The target is an AcrR family transcriptional regulator from Bifidobacterium pseudolongum.

Target sequence: MPRPRRDSEILPAKERLENAFWTLLADRPFKKITVTDVVHEARVNRNSFYYHFSGLPELADSAIMYELNRLPVPPVPDSHDDPLMIWHTFCSSMVSTPENIRHIDHLALLTSEHSTRELVDSLRDFLRLTLLSLLDETPNSITNTKRVLLDFAVGGILSLLAHWPETRHTVTLREVQNRDVAVLAMGLYVSMSRQDTNGFWERLYLDSTRYGGKESTTAGLEAYRI

Starting minibinder: MSEEELEKRMDKLYEEVKEDFKKLEDIGSSDIKKKIKIMLKAFMFIRIAKRLVKSTDNPEVAEKAEKLIEKLEEKMDKI

This is the structural model for those sequences.
Amino acid sequence: MPRPRRDSEILPAKERLENAFWTLLADRPFKKITVTDVVHEARVNRNSFYYHFSGLPELADSAIMYELNRLPVPPVPDSHDDPLMIWHTFCSSMVSTPENIRHIDHLALLTSEHSTRELVDSLRDFLRLTLLSLLDETPNSITNTKRVLLDFAVGGILSLLAHWPETRHTVTLREVQNRDVAVLAMGLYVSMSRQDTNGFWERLYLDSTRYGGKESTTAGLEAYRI
Amino acid sequence: MSEEELEKRMDKLYEEVKEDFKKLEDIGSSDIKKKIKIMLKAFMFIRIAKRLVKSTDNPEVAEKAEKLIEKLEEKMDKI
């Protein structure tokens, strides 16, 4: 072994194959990636590839799942939680390490011109299932109203990933943690949950009237309740 | 990859996912990250099994794959 690297000689073959997928996707379109390319990049043999994966589609799914499983997830608020603080903490944790940034960078590649419709659809389905699992729902148990909210949330996440290569350099953590963003994101999340959303909206209004500068009034609370 | 190798890969993955669900039942579903990991892996299995159903000329292989999909979908619905 020439030099120690975190992914070349230390990692299991499966992880090296998954890392090779991202390296190659960053370099060229998925349609131009072969199993031969992957095994050469991962420094494993072809038999090791087929031991782990039936082909490139399964490798891609496994690689996506690996990144998603490594990222933090926001807890569903209970009646005593402050959802705005949950959003603040979640955003901080998402970008707290170089590893988390790398996971987001990889997932954003699926929205790039190197990707395919099938890869985007795979990511969409994994994100949908992640949210369903967080909310203690299944595709069969979720109501149609919550399905609309889920589709909205997943679409928003995909849009954020598509812009991630630019926004990571132009939008600050504090700007993402802004109250207006938090209200939108956590309002969607709480509305999809089994929790009573009235507590969320009431705490939002109370905090606004207590710490808000110039505008929070009883009229504002009435507007949100209708 | 041959149909036999795809079926063998499907069987291997099914047993891994089945064992994962058993562990989740034993410790409960309070570990949300572990629950998500298992659900995503089960979904990956379903995608592989559906591809085998569409590609196979053997009705016994197709029926087997469909049965395994149904079993995993039931486990996923119970969580």
């Amino acid at each position: 072994m020439p030099r120690p690297r975190r992914d070349s000689e230390i990692l299991p073959a499966k992880e090296r194959l998954e890392n090779a997928f991202w390296t190659l996707l960053a370099d060229r379109p998925f349609k131009k990636i072969t199993v031969t390319d992957v095994v050469h990049e991962a420094r494993v043999n072809r038999n090791s590839f087929y031991y782990h994966f039936s082909g490139l589609p399964e490798l891609a799914d496994s690689a996506i799942m690996y990144e998603l499983n490594r990222l933090p997830v926001p807890p569903v608020p209970d009646s005593h939680d402050d959802p705005l603080m949950i959003w603040h903490t979640f955003c901080s944790s998402m970008v707290s390490t170089p590893e988390n940034i790398r996971h987001i960078d990889h997932l954003a590649l699926l929205t790039s011109e190197h990707s395919t419709r099938e890869l985007v659809d795979s990511l969409r389905d994994f994100l949908r299932l992640t949210l369903l699992s967080l909310l203690d729902e299944t595709p069969n148990s979720i109501t149609n109203t919550k399905r609309v909210l889920l589709d909205f949330a997943v679409g928003g996440i995909l849009s954020l990933l598509a812009h991630w290569p630019e926004t990571r350099h132009t939008v600050t953590l504090r700007e993402v943690q802004n109250r207006d963003v938090a209200v939108l994101a956590m309002g969607l999340y709480v509305s999809m949950s089994r929790q009573d959303t009235n507590g969320f909206w009431e705490r939002l209004y109370l905090d606004s009237t207590r710490y808000g500068g110039k505008e929070s009034t009883t009229a504002g609370l009435e507007a949100y309740r209708i | 990859m041959s149909e036999e190798e795809l079926e063998k890969r499907m069987d291997k993955l099914y047993e891994e996912v089945k064992e994962d669900f058993k562990k989740l039942e034993d410790i409960g579903s309070s570990d949300i990250k572990k629950k998500i990991k298992i659900m995503l892996k089960a979904f990956m299995f379903i995608r592989i099994a559906k591809r085998l159903v569409k590609s196979t000329d053997n009705p016994e292989v197709a029926e087997k794959a469909e049965k395994l999909i149904e079993k995993l979908e039931e486990k996923m619905d119970k969580i």

Every structure and every effect on binding described here is a computer prediction, not a measurement.

Round 1 mutates the binder with L40I and D77G, and predicted binding is about the same as for the starting design. In the binder's second helix, I40 still rests against the target's M65, F126 and L129 but no longer reaches L68. In the third helix, G77 gives up a hydrogen bond to the target's N140. These losses appear affordable, and the starting design remains the current lead.

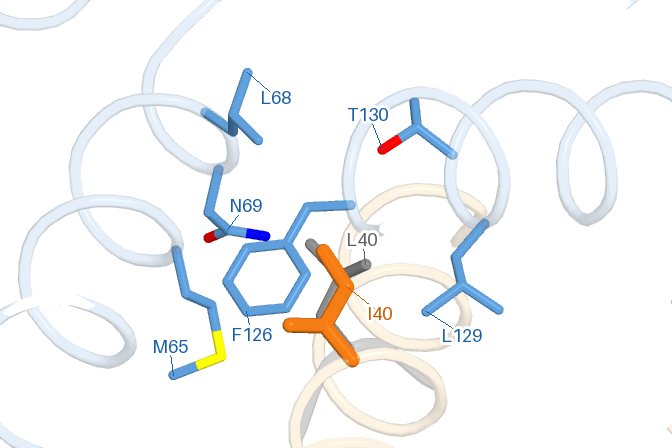
L40I beside the target's M65, L68, F126 and L129, with the old side chain in gray, the new one in orange and target residues in blue. Here and below, any dashes link polar atoms that lie close in one sampled model; some don't hold up in repeat predictions, and the text doesn't count them.

In round 2, M1H and K35S make the binder far less sticky in the prediction. M1 had nestled against the target's Y50 and S54, while K35 had made a salt bridge to its D136 and a hydrogen bond to its S133 backbone. The variant cannot be placed reliably, so neither mutation can be singled out, and both are dropped.

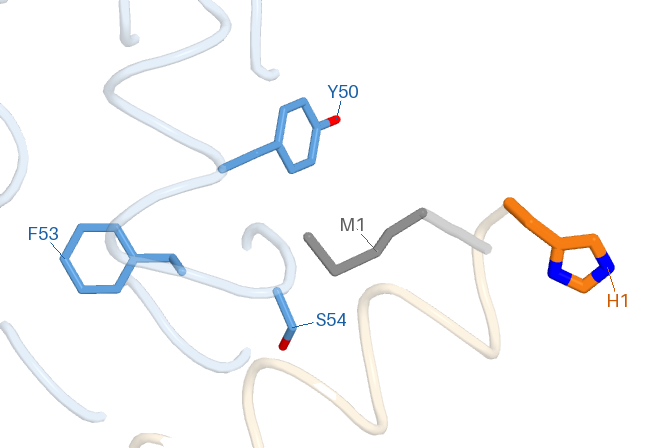
M1H near the target's Y50, F53 and S54, with the variant laid onto the earlier pose.

Benchmarked against the current lead, round 3's I36V and R51A variant ranks far lower for predicted binding. V36 still touches the target's T130 and L134, and the binder's R51 had only grazed S54 and P57. Binder K35 loses its hydrogen bond to S133, but that also happens harmlessly in round 1. The contacts leave this drop unexplained.

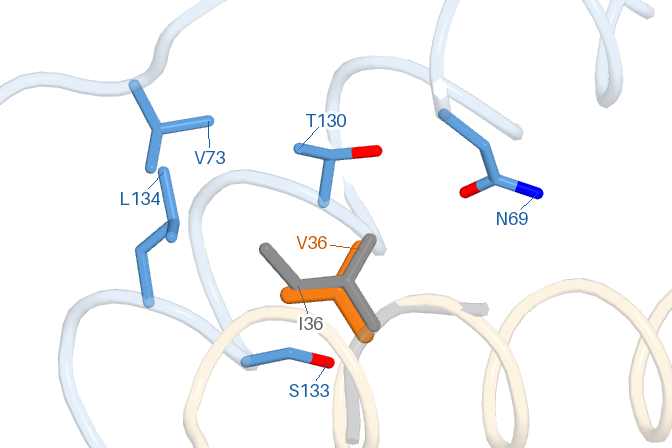
I36V among the target's V73, T130, S133 and L134.

With L40H and I48N in place for round 4, binding is predicted to be stronger. H40 keeps leucine's contacts with the target's M65, L68, F126 and L129, and adds hydrogen bonds to N69, T130 and the F126 backbone. Farther along the helix, N48 hydrogen-bonds to the target's S54 and E58, where isoleucine merely leaned on E58. Both mutations plausibly satisfy polar groups that a hydrocarbon side chain cannot, and the pair becomes the current lead.

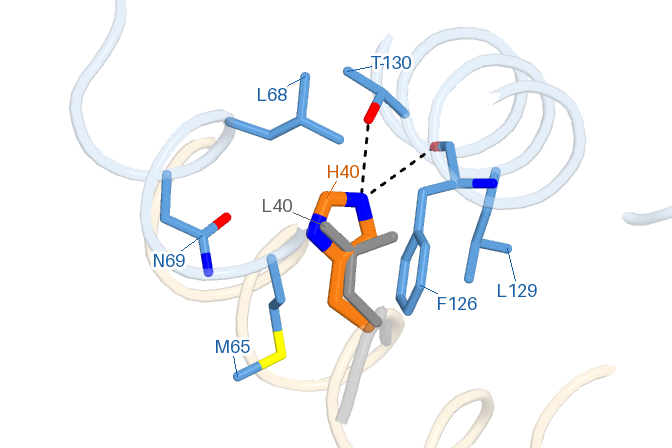
L40H surrounded by the target's M65, L68, N69, F126, L129 and T130.

Round 5's R9K and K41E leave the binder less sticky in the model. In the first helix, K9 preserves arginine's links to the target's H52 backbone and E58 but loses touch with F53. E41 lies against the target's M65 just as lysine did. The missing contact may matter, as may bringing negative charge toward an acidic surface. Neither mutation is kept.

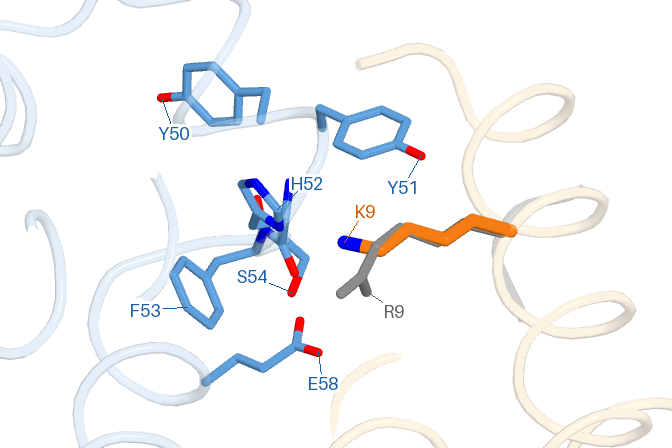
R9K near the target's H52, F53 and E58.

Round 6's variant, N48K with D77P, ranks below the current lead for predicted binding. K48 trades hydrogen bonds with the target's S54 and E58 for a salt bridge to E58, while binder R9 loses its own bridge to that residue, hinting at competition. P77 swaps a hydrogen bond to the target's N140 for contact with L129 and L132, and proline may also strain the helix.

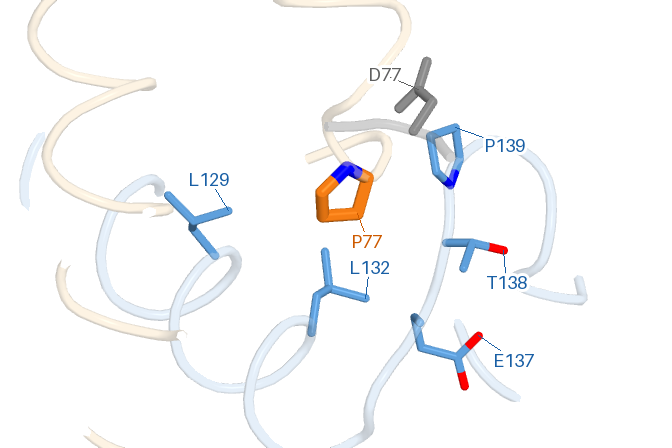
D77P near the target's L129, L132 and T138, with the old binder laid onto the new pose.

With K33Q and K37R in round 7, predicted binding is about level with the current lead. Q33 loses lysine's hydrogen bonds to the target backbone at N69 and L71, while R37, a helical turn away, picks one up at N69. One change may offset the other, and the lead stays as it is.

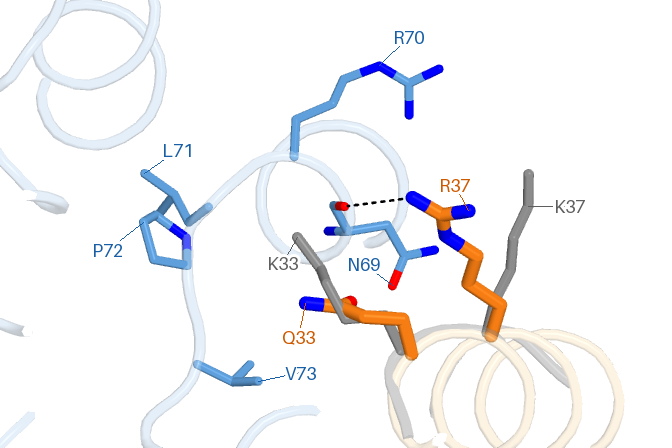
K33Q and K37R alongside the target's N69, L71 and V73.

In round 8, K33F and M44S are predicted to make the binder less sticky. F33 still meets the target's V73, but its ring cannot hydrogen-bond to the backbone nearby. The small S44 touches M65 and gives up methionine's contacts with the target's D61 and S62. Lost hydrogen bonds or a poorly filled space could each explain the decline.

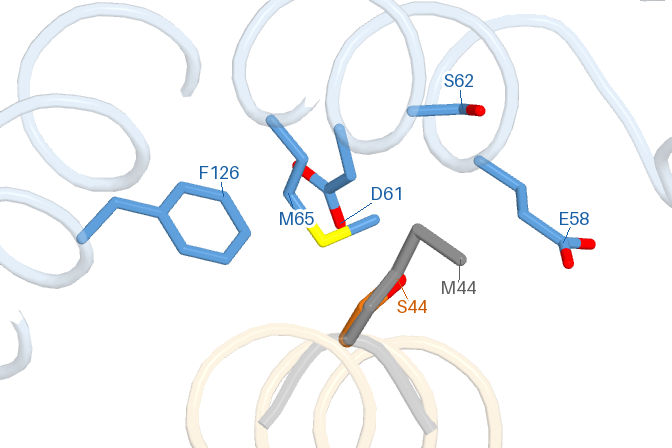
M44S near the target's D61, S62 and M65.

Set against the current lead, round 9's R9Y and I36M variant ranks far lower for predicted binding. Y9 makes broad contact with the target's H52, F53, S54 and E58, but offers E58 only a hydrogen bond in place of a salt bridge. M36 shifts from the target's L134 toward V73, and neighboring binder K35 lets go of S133. The new contacts apparently cannot make up for the old ones.

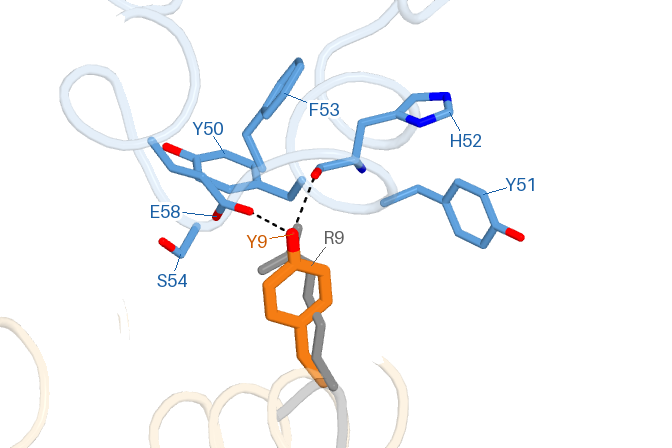
R9Y beside the target's H52, F53, S54 and E58.

With F43L and M44R in round 10, modelled binding is stronger than for the current lead. L43 covers the same target residues as phenylalanine: D125, F126 and L129. R44 stretches along the target's F53 and M65, forms a salt bridge with E58, and hydrogen-bonds to S62 and the H52 backbone, despite the like charge of the target's K14 nearby. Arginine shows the more visible change, but the gain belongs to the pair, which joins H40 and N48 in the new lead.

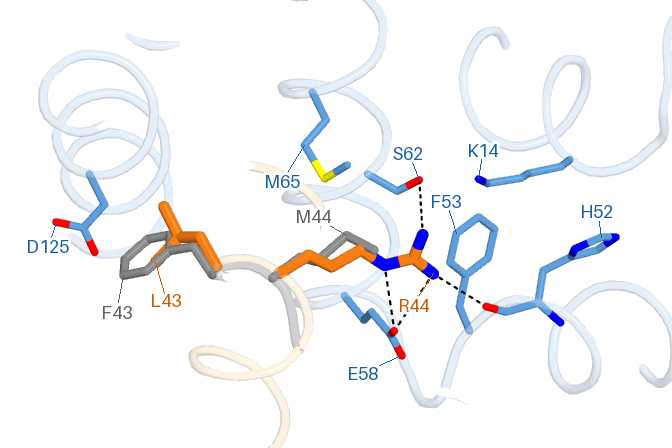
M44R and F43L with the target's K14, H52, F53, E58, S62, M65 and D125.

Round 11's M39S and R51K make the binder far less sticky in the prediction. S39 still touches the target's L129. In the current lead, binder R51 forms salt bridges with the target's D61 and E118, whereas K51 only brushes E118. The binder also shifts, pulling its R9 away from the target's H52 and F53. Arginine's reach and broad charged tip may help hold this end in place.

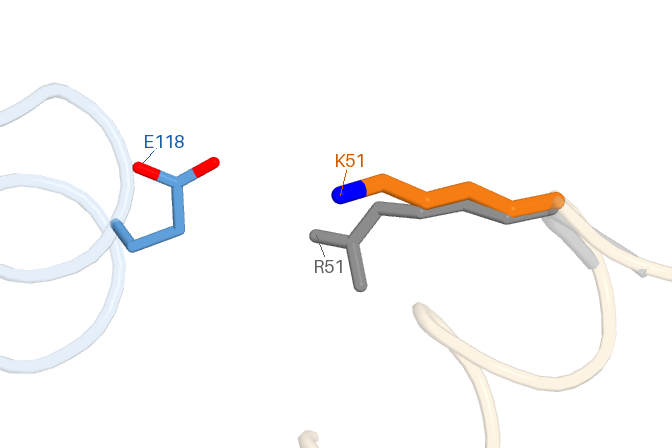
R51K near the target's E118, with the old binder laid onto the new pose.

In round 12, the H40N and R44F variant ranks about equally with the current lead for predicted binding. N40 retains the hydrogen bonds to the target's N69 and T130, though it misses L68. F44 gives up arginine's polar links but lies against the target's E58, D61, S62, M65 and F126, suggesting that bulk can stand in for charge here. The lead is unchanged.

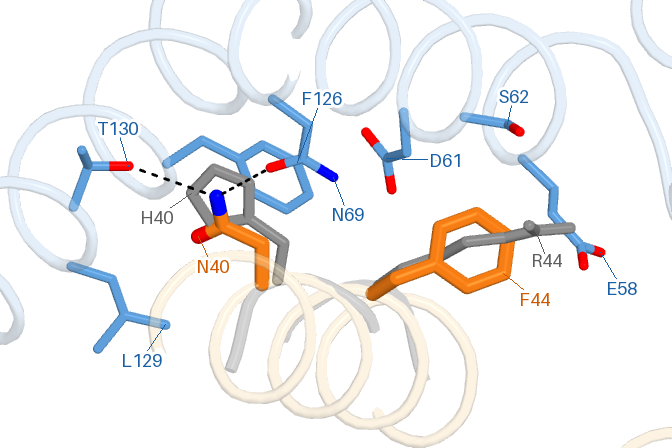
R44F and H40N with the target's E58, D61, S62, N69, F126 and T130.

With R9M and K35R in round 13, binding is expected to be weaker. M9 touches the target's Y51 and F53 but cannot make arginine's bonds to H52 and E58. R35 keeps the salt bridge to the target's D136 while losing S133. Both positions shed polar contacts, so either could be responsible.

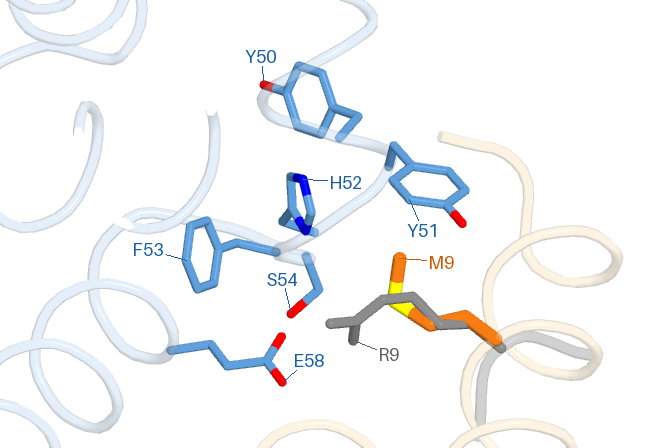
R9M near the target's Y51, H52, F53 and E58.

Round 14's K33R and R44F leave the binder no more or less sticky in the model. R33 keeps the hydrogen bonds to the target backbone at N69 and L71. F44 again settles against the target's E58, D61, S62 and M65, and binder N48 loses its hydrogen bonds to S54 and E58. Neither mutation is adopted, but this second tie suggests that R44's salt bridge is replaceable.

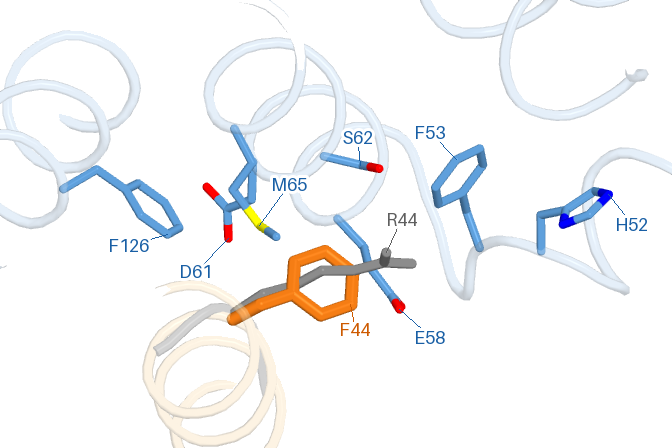
R44F among the target's E58, D61, S62 and M65.

Compared with the current lead, round 15's L13Q and K41M variant ranks about the same for predicted binding. Q13 adds a hydrogen bond to the target's E58, while M41, like the lysine before it, only skims M65. Meanwhile, binder R44 loses its hold on the target's H52 and F53. Another partner for the already busy E58 seems to add little, and the lead stands.

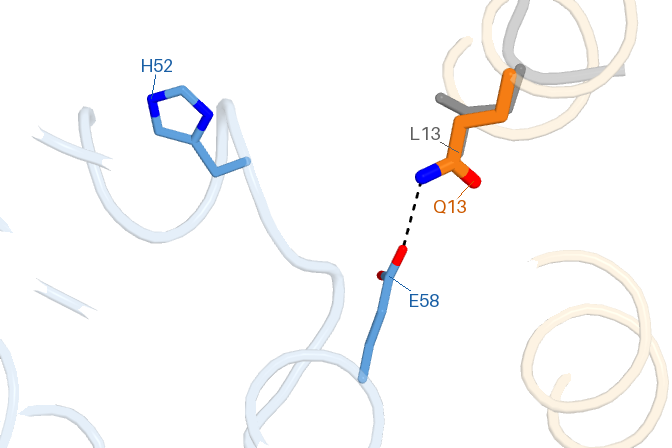
L13Q near the target's H52 and E58.

With R9Q and I36E in round 16, predicted binding is far weaker. Q9 hydrogen-bonds to the target backbone at Y50 and Y51 but has no charge to pair with E58. E36 keeps contact with the target's T130 and loses L134, probably because a carboxylate is a poor neighbor for leucine. Both mutations are discarded.

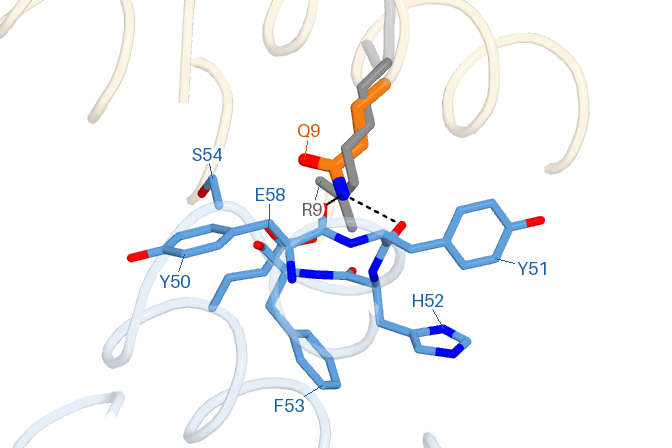
R9Q near the target's Y50, Y51, H52 and E58.

In round 17, R9E and L43I render the binder far less sticky in the prediction, and it adopts a different pose. E9 finds no lasting target contact, consistent with repulsion from the target's E58. I43 keeps the target's L129 but loses D125 and F126. Charge reversal is an obvious suspect, though isoleucine's different branching may contribute.

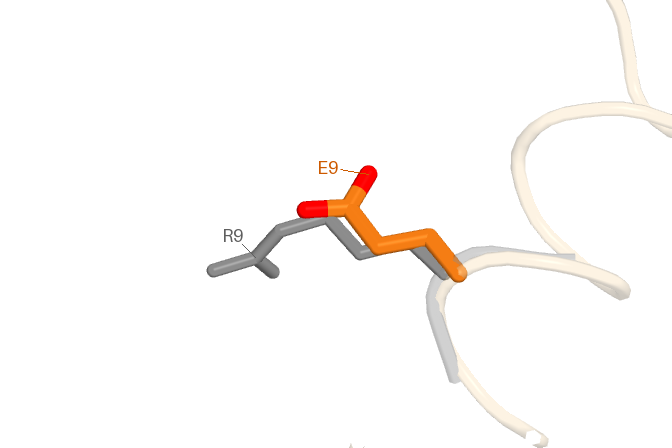
R9E, with the old binder laid onto the new pose and no target residue close enough to be drawn.

The best design overall comes from round 10 and carries L40H, F43L, M44R and N48 from the I48N mutation. It ranks far above the starting design for predicted binding, and its interface is modelled with confidence.

Final sequence: MSEEELEKRMDKLYEEVKEDFKKLEDIGSSDIKKKIKIMHKALRFIRNAKRLVKSTDNPEVAEKAEKLIEKLEEKMDKI

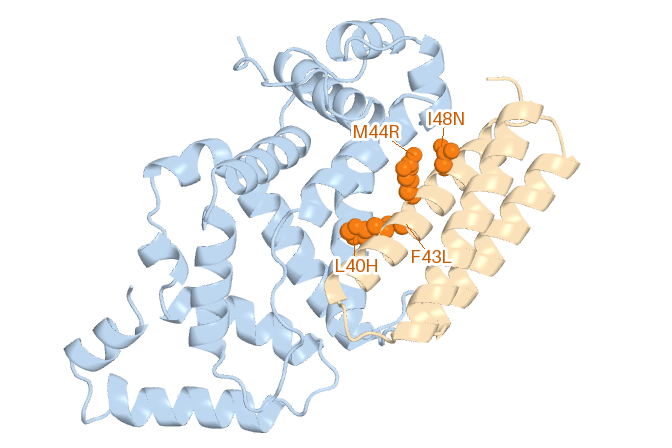
The final complex, with the target in pale blue, the binder in pale orange and the side chains that differ from the start as orange spheres.

For this target, the predictions favor a binder whose second helix combines nonpolar contact with well-placed hydrogen bonds. That means isoleucine at binder position 36 against the target's T130 and L134, and methionine at 39 and leucine at 43 against its L129. Position 40 suits histidine or asparagine, able to bond with the target's N69 and T130. Position 44 suits a large side chain, either arginine or phenylalanine, and position 48 suits asparagine facing the target's S54 and E58.

Around that core, the predictions favor positive charge: binder R9 for the target's E58, R47 for D61 and D125, R51 for D61 and E118, and K35 for D136. Binder positions 33 and 41 look more forgiving.

The changes to avoid are replacing the binder's R9, K35, I36 or R51, shrinking 44 to serine, putting proline at 77, and adding acidic residues at the interface. Each appears only in variants predicted to bind less well, but always alongside a second mutation, so these are patterns rather than isolated effects.